Student: The target is Gar1, an H/ACA RNA-protein complex protein from a Methanomicrobia archaeon.

Target sequence: MATKGKRLGTVLHVLNDQVIVRSGKLNIKRVLNATVVTAEKQQIGTVYDVFGPVGHPYVSIKVFASVKREELPQMTVFLR

Starting minibinder: QRLRDAGLVFTREGTPESKAKRMAVYGAYIAGLAAKLGDEEVVEEVARRLAAKSELAYEYFEVFFPAMDVEEDREAFEGLKTLEDFLDWFEEQ

Structure prediction before any mutation:
Amino acid sequence: MATKGKRLGTVLHVLNDQVIVRSGKLNIKRVLNATVVTAEKQQIGTVYDVFGPVGHPYVSIKVFASVKREELPQMTVFLR
Amino acid sequence: QRLRDAGLVFTREGTPESKAKRMAVYGAYIAGLAAKLGDEEVVEEVARRLAAKSELAYEYFEVFFPAMDVEEDREAFEGLKTLEDFLDWFEEQ
């Protein structure tokens, strides 16, 4: 499929069952609990928290148990 | 529940995790300013203070500090310029 969702950013680090991304401006209400995917359209989790500077926030994504979190650092992720 | 300083957002307010994230964000900004000046002692002091109060805050700090762009983020942290500014706020957390 040629359709792609909004780029969230690159995974900075894995922290417990979450990964952290530094993102640009977001519509907070629309992105909370949204599904997050890789460039290959693999679903990896959902947006759990948005925090920090409003124009450049950090985003926590709760990663699905089936996903190997240790493979995610430096990958670019998108809203589905 | 809306939680706004002029330039900051925190969507999970009221949890230990959210408190840790807030402390780490403020600490990462101050450490980022210090790092631009080559003041590694301030960077290390911020890290020590976070770790002493909350291991989780320290873990977040280690992620946030390298990603902090103090020039781009400056407006979000109005009133936070020195280690003393951070510590005055931090002791109340």
């Amino acid at each position: 499929m040629a359709t792609k969702g909004k780029r969230l950013g690159t995974v900075l680090h894995v922290l417990n069952d979450q990964v952290i991304v530094r993102s640009g401006k977001l519509n907070i209400k629309r992105v909370l609990n949204a599904t997050v995917v890789t460039a290959e359209k693999q679903q990896i989790g959902t947006v759990y928290d948005v925090f920090g500077p409003v124009g450049h926030p950090y985003v926590s994504i709760k990663v699905f148990a089936s996903v190997k979190r240790e493979e995610l650092p430096q990958m670019t992720v998108f809203l589905r | 529940q809306r939680l706004r300083d002029a330039g900051l957002v925190f969507t999970r307010e009221g949890t230990p995790e959210s408190k840790a994230k807030r402390m780490a964000v403020y600490g990462a900004y101050i450490a980022g300013l210090a790092a631009k000046l080559g003041d590694e002692e301030v960077v290390e002091e911020v890290a020590r203070r976070l770790a002493a109060k909350s291991e989780l805050a320290y873990e977040y700090f280690e992620v946030f500090f390298p990603a902090m762009d103090v020039e781009e983020d400056r407006e979000a942290f109005e009133g936070l310029k020195t280690l003393e500014d951070f510590l005055d706020w931090f002791e109340e957390q």

How does the binder sit?

Tutor: All structures and binding outcomes here are computed rather than measured. The binder's loop from Gly7 to Arg12 runs along target residues Tyr48 to Val54, with backbone hydrogen bonds between them. Its first helix reaches target Asp49 and Phe51, its third covers target Leu15, Ile20 and Tyr58, and its fourth meets target Arg22 and Pro53. Each step mutates the parent sequence, the best binder so far, which only an improvement replaces.

Student: What is the expected effect of tryptophan in place of Glu17 and leucine in place of Glu59?

Tutor: Essentially none is expected. The first helix loses Glu17's hydrogen bonds to target Gln18 and Tyr48, and Leu59 only grazes target Leu15. Neither glutamate seems essential.

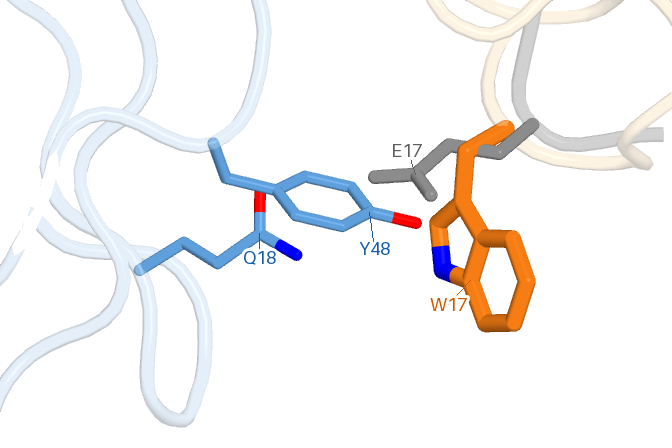
Tryptophan in place of Glu17 near target Gln18 and Tyr48, with the old side chain gray, the new orange and target residues blue. The close-ups each come from a single predicted structure, whose polar contacts are dashed; the text goes by what most predictions agree on, which may be fewer bonds.

Student: How does methionine in place of Leu8 compare with the parent sequence?

Tutor: It matches it closely in predicted affinity. Both greasy side chains rest against target Gly52 and Pro53.

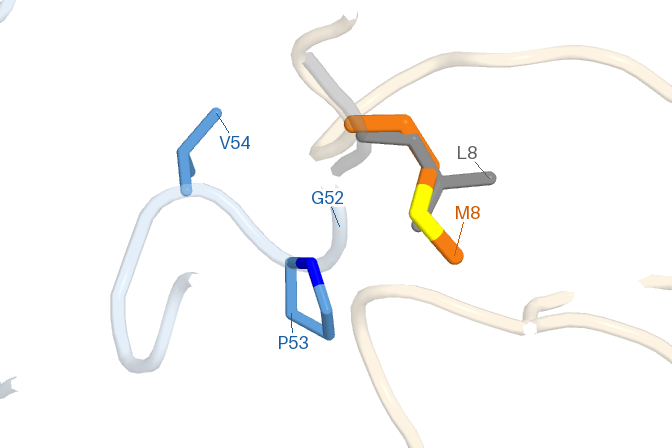
Methionine in place of Leu8, beside target Gly52, Pro53 and Val54.

Student: Is predicted binding enhanced by serine in place of Val25 and phenylalanine in place of Ala76?

Tutor: No, it is predicted to fall sharply. Val25 sits against target Phe51 and Tyr58, and Ala76 against target Pro53. The variant has no reliable placement, so lost hydrophobic contact and crowding are only guesses.

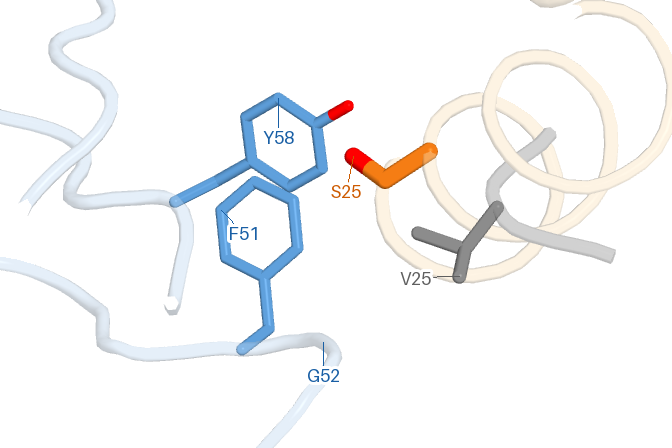
Serine in place of Val25, overlaid on the parent's pose, with target Phe51, Gly52 and Tyr58.

Student: Characterise the outcome of tyrosine in place of Phe64 and alanine in place of Asp73.

Tutor: Impaired binding is predicted. Tyr64 keeps the contacts with target Phe51 and Tyr58, but Ala73 cannot form the salt bridge to target Arg22. That loss is a plausible cause, though the added hydroxyl may matter too.

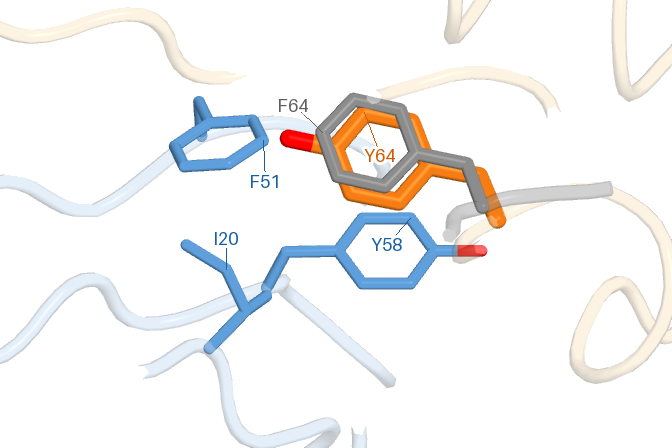
Tyrosine in place of Phe64, among target Ile20, Phe51 and Tyr58.

Student: True or false: glutamate in place of Leu37 and serine in place of Ala67 alter predicted binding.

Tutor: True; it is predicted to improve, and both mutations enter the parent sequence. Ser67 keeps the backbone hydrogen bond to target Arg22 and adds a bond to target Tyr58, as a small hydroxyl side chain can. Position 37 has no lasting target contact either way, but its contribution is not isolated.

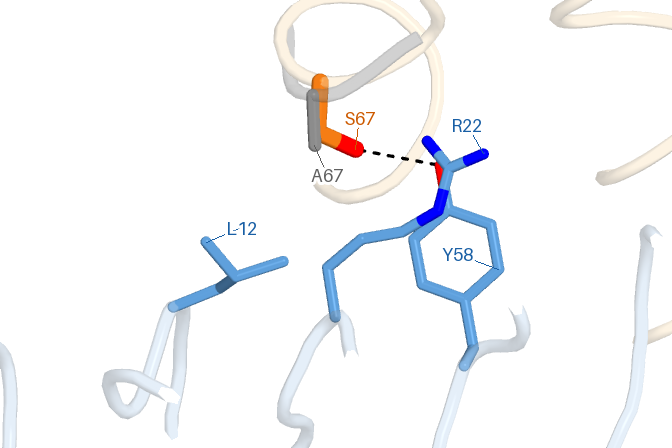
Serine in place of Ala67, near target Leu12, Arg22 and Tyr58.

Student: What should alanine in place of Leu8 and histidine in place of Tyr60 do?

Tutor: They are expected to diminish binding greatly. Ala8 scarcely reaches target Gly52 and Pro53. His60 still meets target Leu15, but other third-helix contacts with target Leu12, Leu15 and Tyr58 disappear. Both mutations remove nonpolar surface, which may explain the drop.

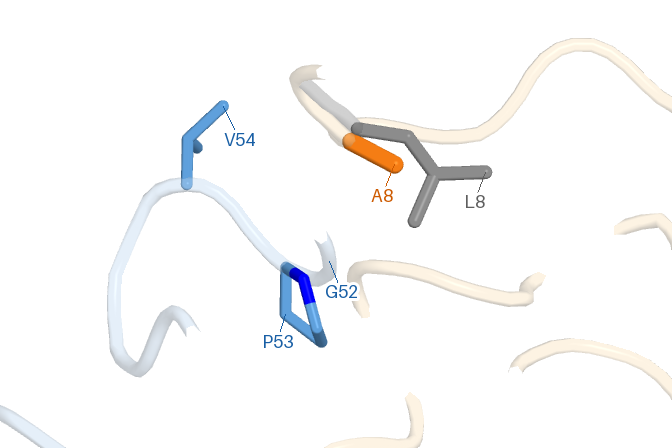
Alanine in place of Leu8, with target Gly52, Pro53 and Val54.

Student: How do tyrosine in place of Leu8 and arginine in place of Leu56 compare with the parent sequence?

Tutor: They fall far short in predicted affinity. Tyr8 loses the close fit to target Gly52 and Pro53, suggesting shape matters more than size. Leu56 only brushes target Leu15, and Arg56 only brushes target Asn16.

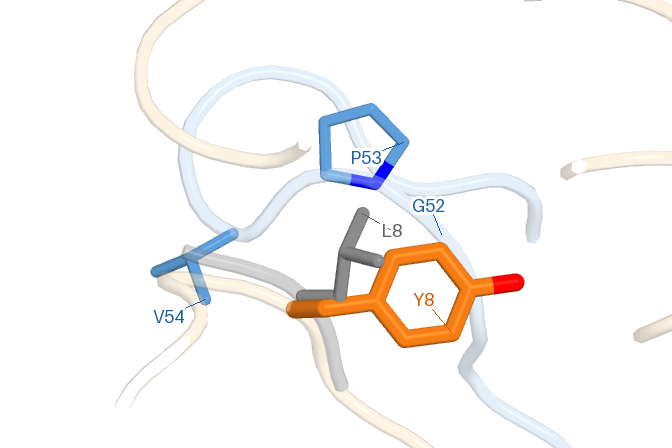
Tyrosine in place of Leu8, near target Gly52, Pro53 and Val54.

Student: Does isoleucine in place of Phe64 enhance predicted binding?

Tutor: Yes, the prediction improves, and the mutation is carried forward. Ile64 gives up target Phe51 but holds target Tyr58, while binder Val25 gains target Gly52 and binder Val63 gains target Leu15. The smaller side chain may let its neighbours settle closer.

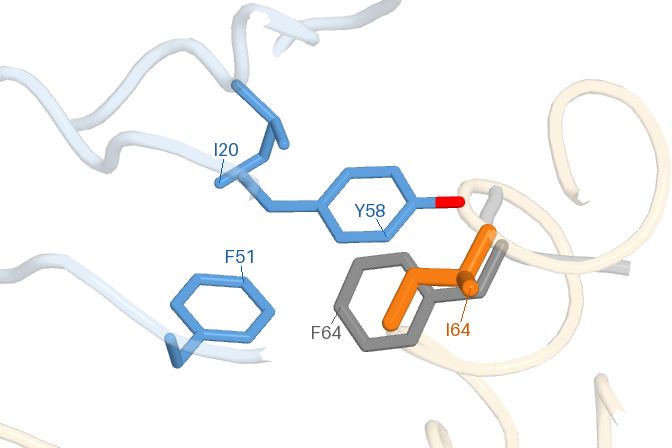
Isoleucine in place of Phe64, with target Ile20, Phe51 and Tyr58.

Student: Characterise valine in place of Phe10.

Tutor: Modelled binding is impaired. Phe10 lies against the ring of target Phe51, which the shorter valine hardly touches. Binder Arg12 also loses a backbone hydrogen bond to target Asp49.

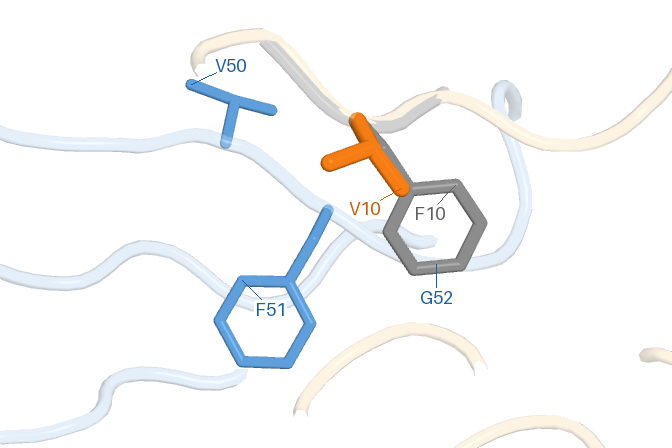
Valine in place of Phe10, beside target Val50, Phe51 and Gly52.

Student: True or false: tyrosine in place of Gly7 alters predicted binding.

Tutor: False; it is predicted to bind about as well. This position hydrogen-bonds to target Val54 backbone to backbone, which tyrosine also manages.

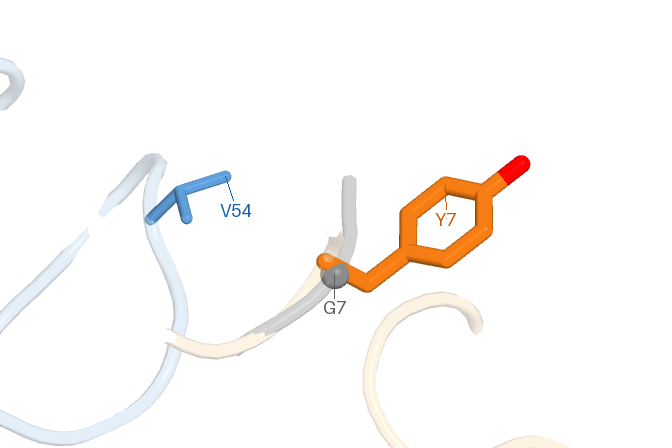
Tyrosine in place of Gly7, next to target Val54.

Student: What is expected from arginine in place of Glu59 and tryptophan in place of Ile64?

Tutor: Much weaker binding is expected. Arg59 loses an already faint contact with target Leu15. Trp64 reaches target Phe51 as well as Tyr58, but its backbone bond to Tyr58 goes, as do the loop's backbone bonds to target Asp49. Its bulk may disturb the fit, though arginine could share the blame.

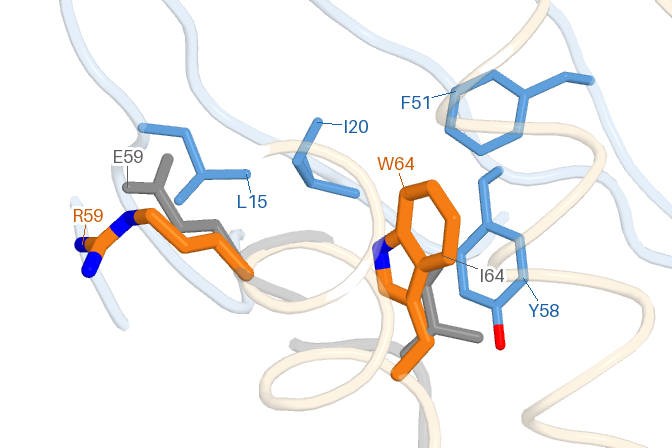
Tryptophan in place of Ile64 and arginine in place of Glu59, with target Leu15, Ile20, Phe51 and Tyr58.

Student: How do leucine in place of Phe10 and phenylalanine in place of Tyr60 compare with the parent sequence?

Tutor: They fall short in predicted affinity. Phe60 preserves the contact with target Leu15, whereas Leu10, like valine, only skims target Phe51. That points to the ring at position 10 without clearing the other mutation.

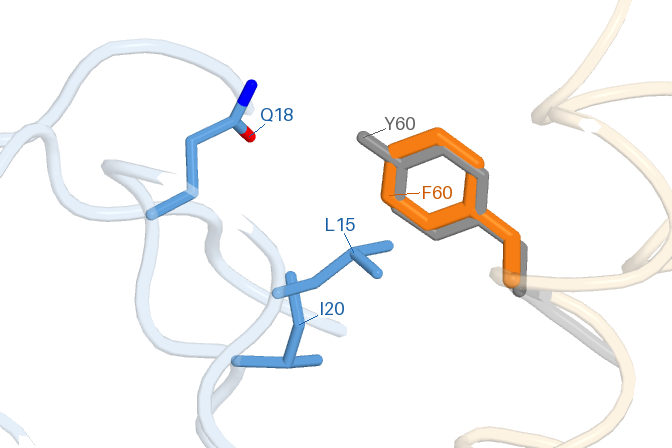
Phenylalanine in place of Tyr60, near target Leu15, Gln18 and Ile20.

Student: Is predicted binding enhanced by valine in place of Thr11 and glutamate in place of Asp73?

Tutor: Yes, it is predicted to be, and both join the parent sequence. Val11 drops threonine's bonds to target Asp49 but keeps the backbone pairing with target Val50, and its nonpolar side chain plausibly suits target Leu32 and Val50. Glu73 retains the salt bridge to target Arg22, to which binder Ser67 gains a hydrogen bond. The credit cannot be divided.

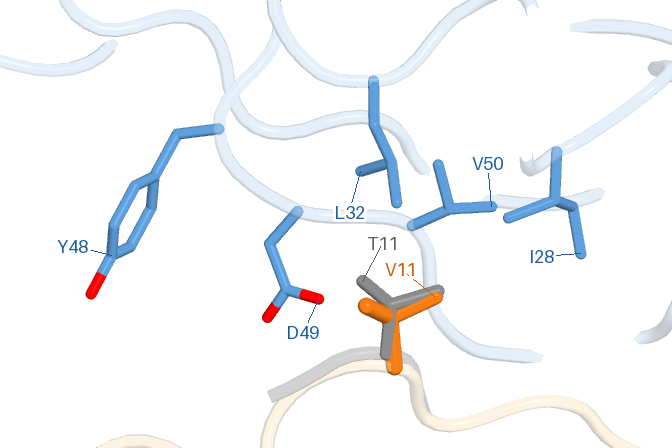
Valine in place of Thr11, with target Ile28, Leu32, Tyr48, Asp49 and Val50.

Student: Characterise tyrosine in place of Ala6.

Tutor: Predicted binding is essentially unchanged. Ala6 merely grazes target Val54, and tyrosine finds no lasting partner.

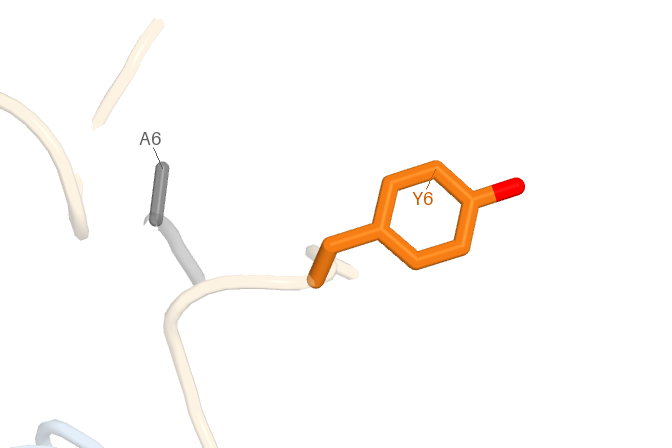
Tyrosine in place of Ala6, with the old binder overlaid on the new pose and no target residue close enough to draw.

Student: True or false: isoleucine in place of Leu8 and proline in place of Val9 alter predicted binding.

Tutor: True; it is predicted to bind far less well. Ile8 loses target Pro53. Pro9 picks that residue up and still bonds to target Gly52, but leaves target Val50 and Phe51. Proline's rigid ring may distort the loop.

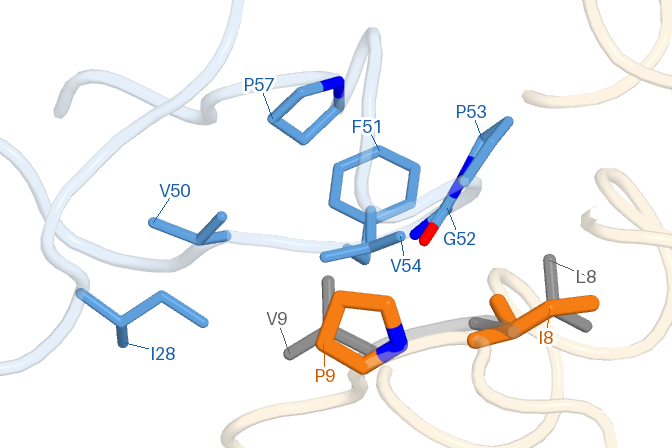
Proline in place of Val9 and isoleucine in place of Leu8, with target Ile28, Val50 to Val54, and Pro57.

Student: What should aspartate in place of Glu59 and methionine in place of Val63 do?

Tutor: They are expected to diminish binding. Asp59 makes firmer contact with target Leu15, while Met63 keeps target His13, Leu15 and Ile20 but loses Leu12. Compact valine may fill this patch better.

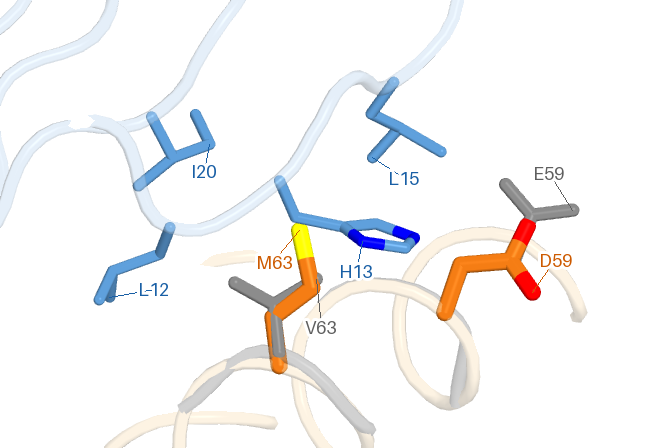
Methionine in place of Val63 and aspartate in place of Glu59, with target Leu12, His13, Leu15 and Ile20.

Student: How do methionine in place of Arg12 and histidine in place of Glu73 compare with the parent sequence?

Tutor: They fall short in predicted affinity. Met12 still lies against target Tyr48 and Asp49 but loses the hydrogen bonds. His73 trades the salt bridge to target Arg22 for a bond to target Tyr58. Binder Glu72 takes over the bridge, apparently without making up for the losses.

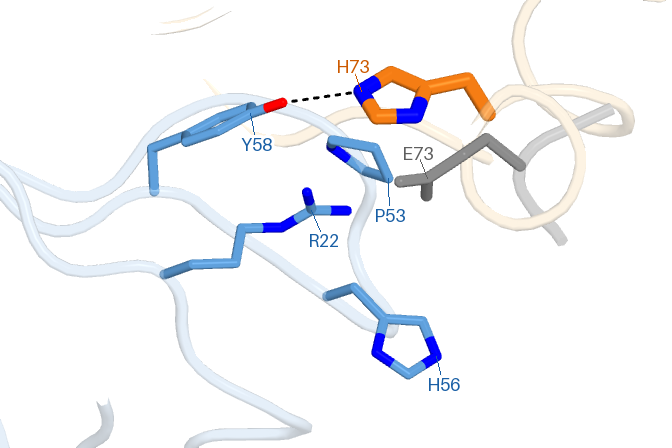
Histidine in place of Glu73, near target Arg22, Pro53, His56 and Tyr58.

Student: Which design is best overall?

Tutor: The one carrying Val11, Glu37, Ile64, Ser67 and Glu73. It is predicted to bind far better than the start, with a confidently modelled interface.

Final sequence: QRLRDAGLVFVREGTPESKAKRMAVYGAYIAGLAAKEGDEEVVEEVARRLAAKSELAYEYFEVIFPSMDVEEEREAFEGLKTLEDFLDWFEEQ

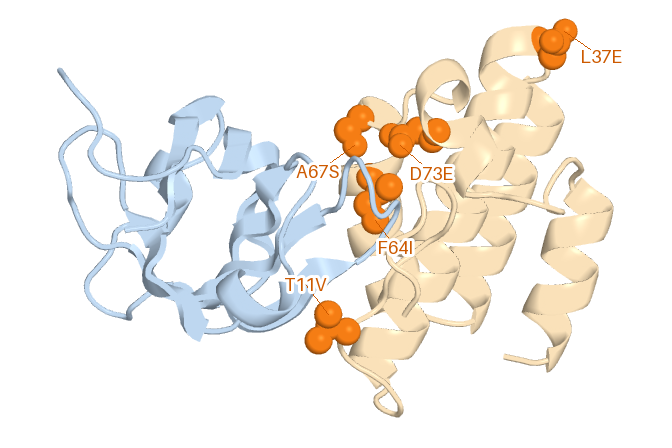
The final complex, with the target pale blue, the binder pale orange and the mutated side chains as orange spheres.

Student: What does this target want from a binder?

Tutor: The predictions favor a loop paired with the backbone of target Val50, Gly52 and Val54. It carries leucine or methionine at binder position 8, valine at 9 and 11, phenylalanine at 10 against target Phe51, and arginine at 12. On the helices, they favor Val25, Tyr60, Val63 and Ile64 over the hydrophobic face, serine at 67 and an acid at 73 facing target Arg22. Binder Lys21 pairs with target Asp49, though it is never varied.

Binder positions 6, 7 and 17 appear tolerant. The predictions argue against smaller side chains at 10. With less certainty, since these mutations come in pairs, they also disfavor alanine, tyrosine or isoleucine at 8, proline at 9, tryptophan at 64 and losing the charge at 73.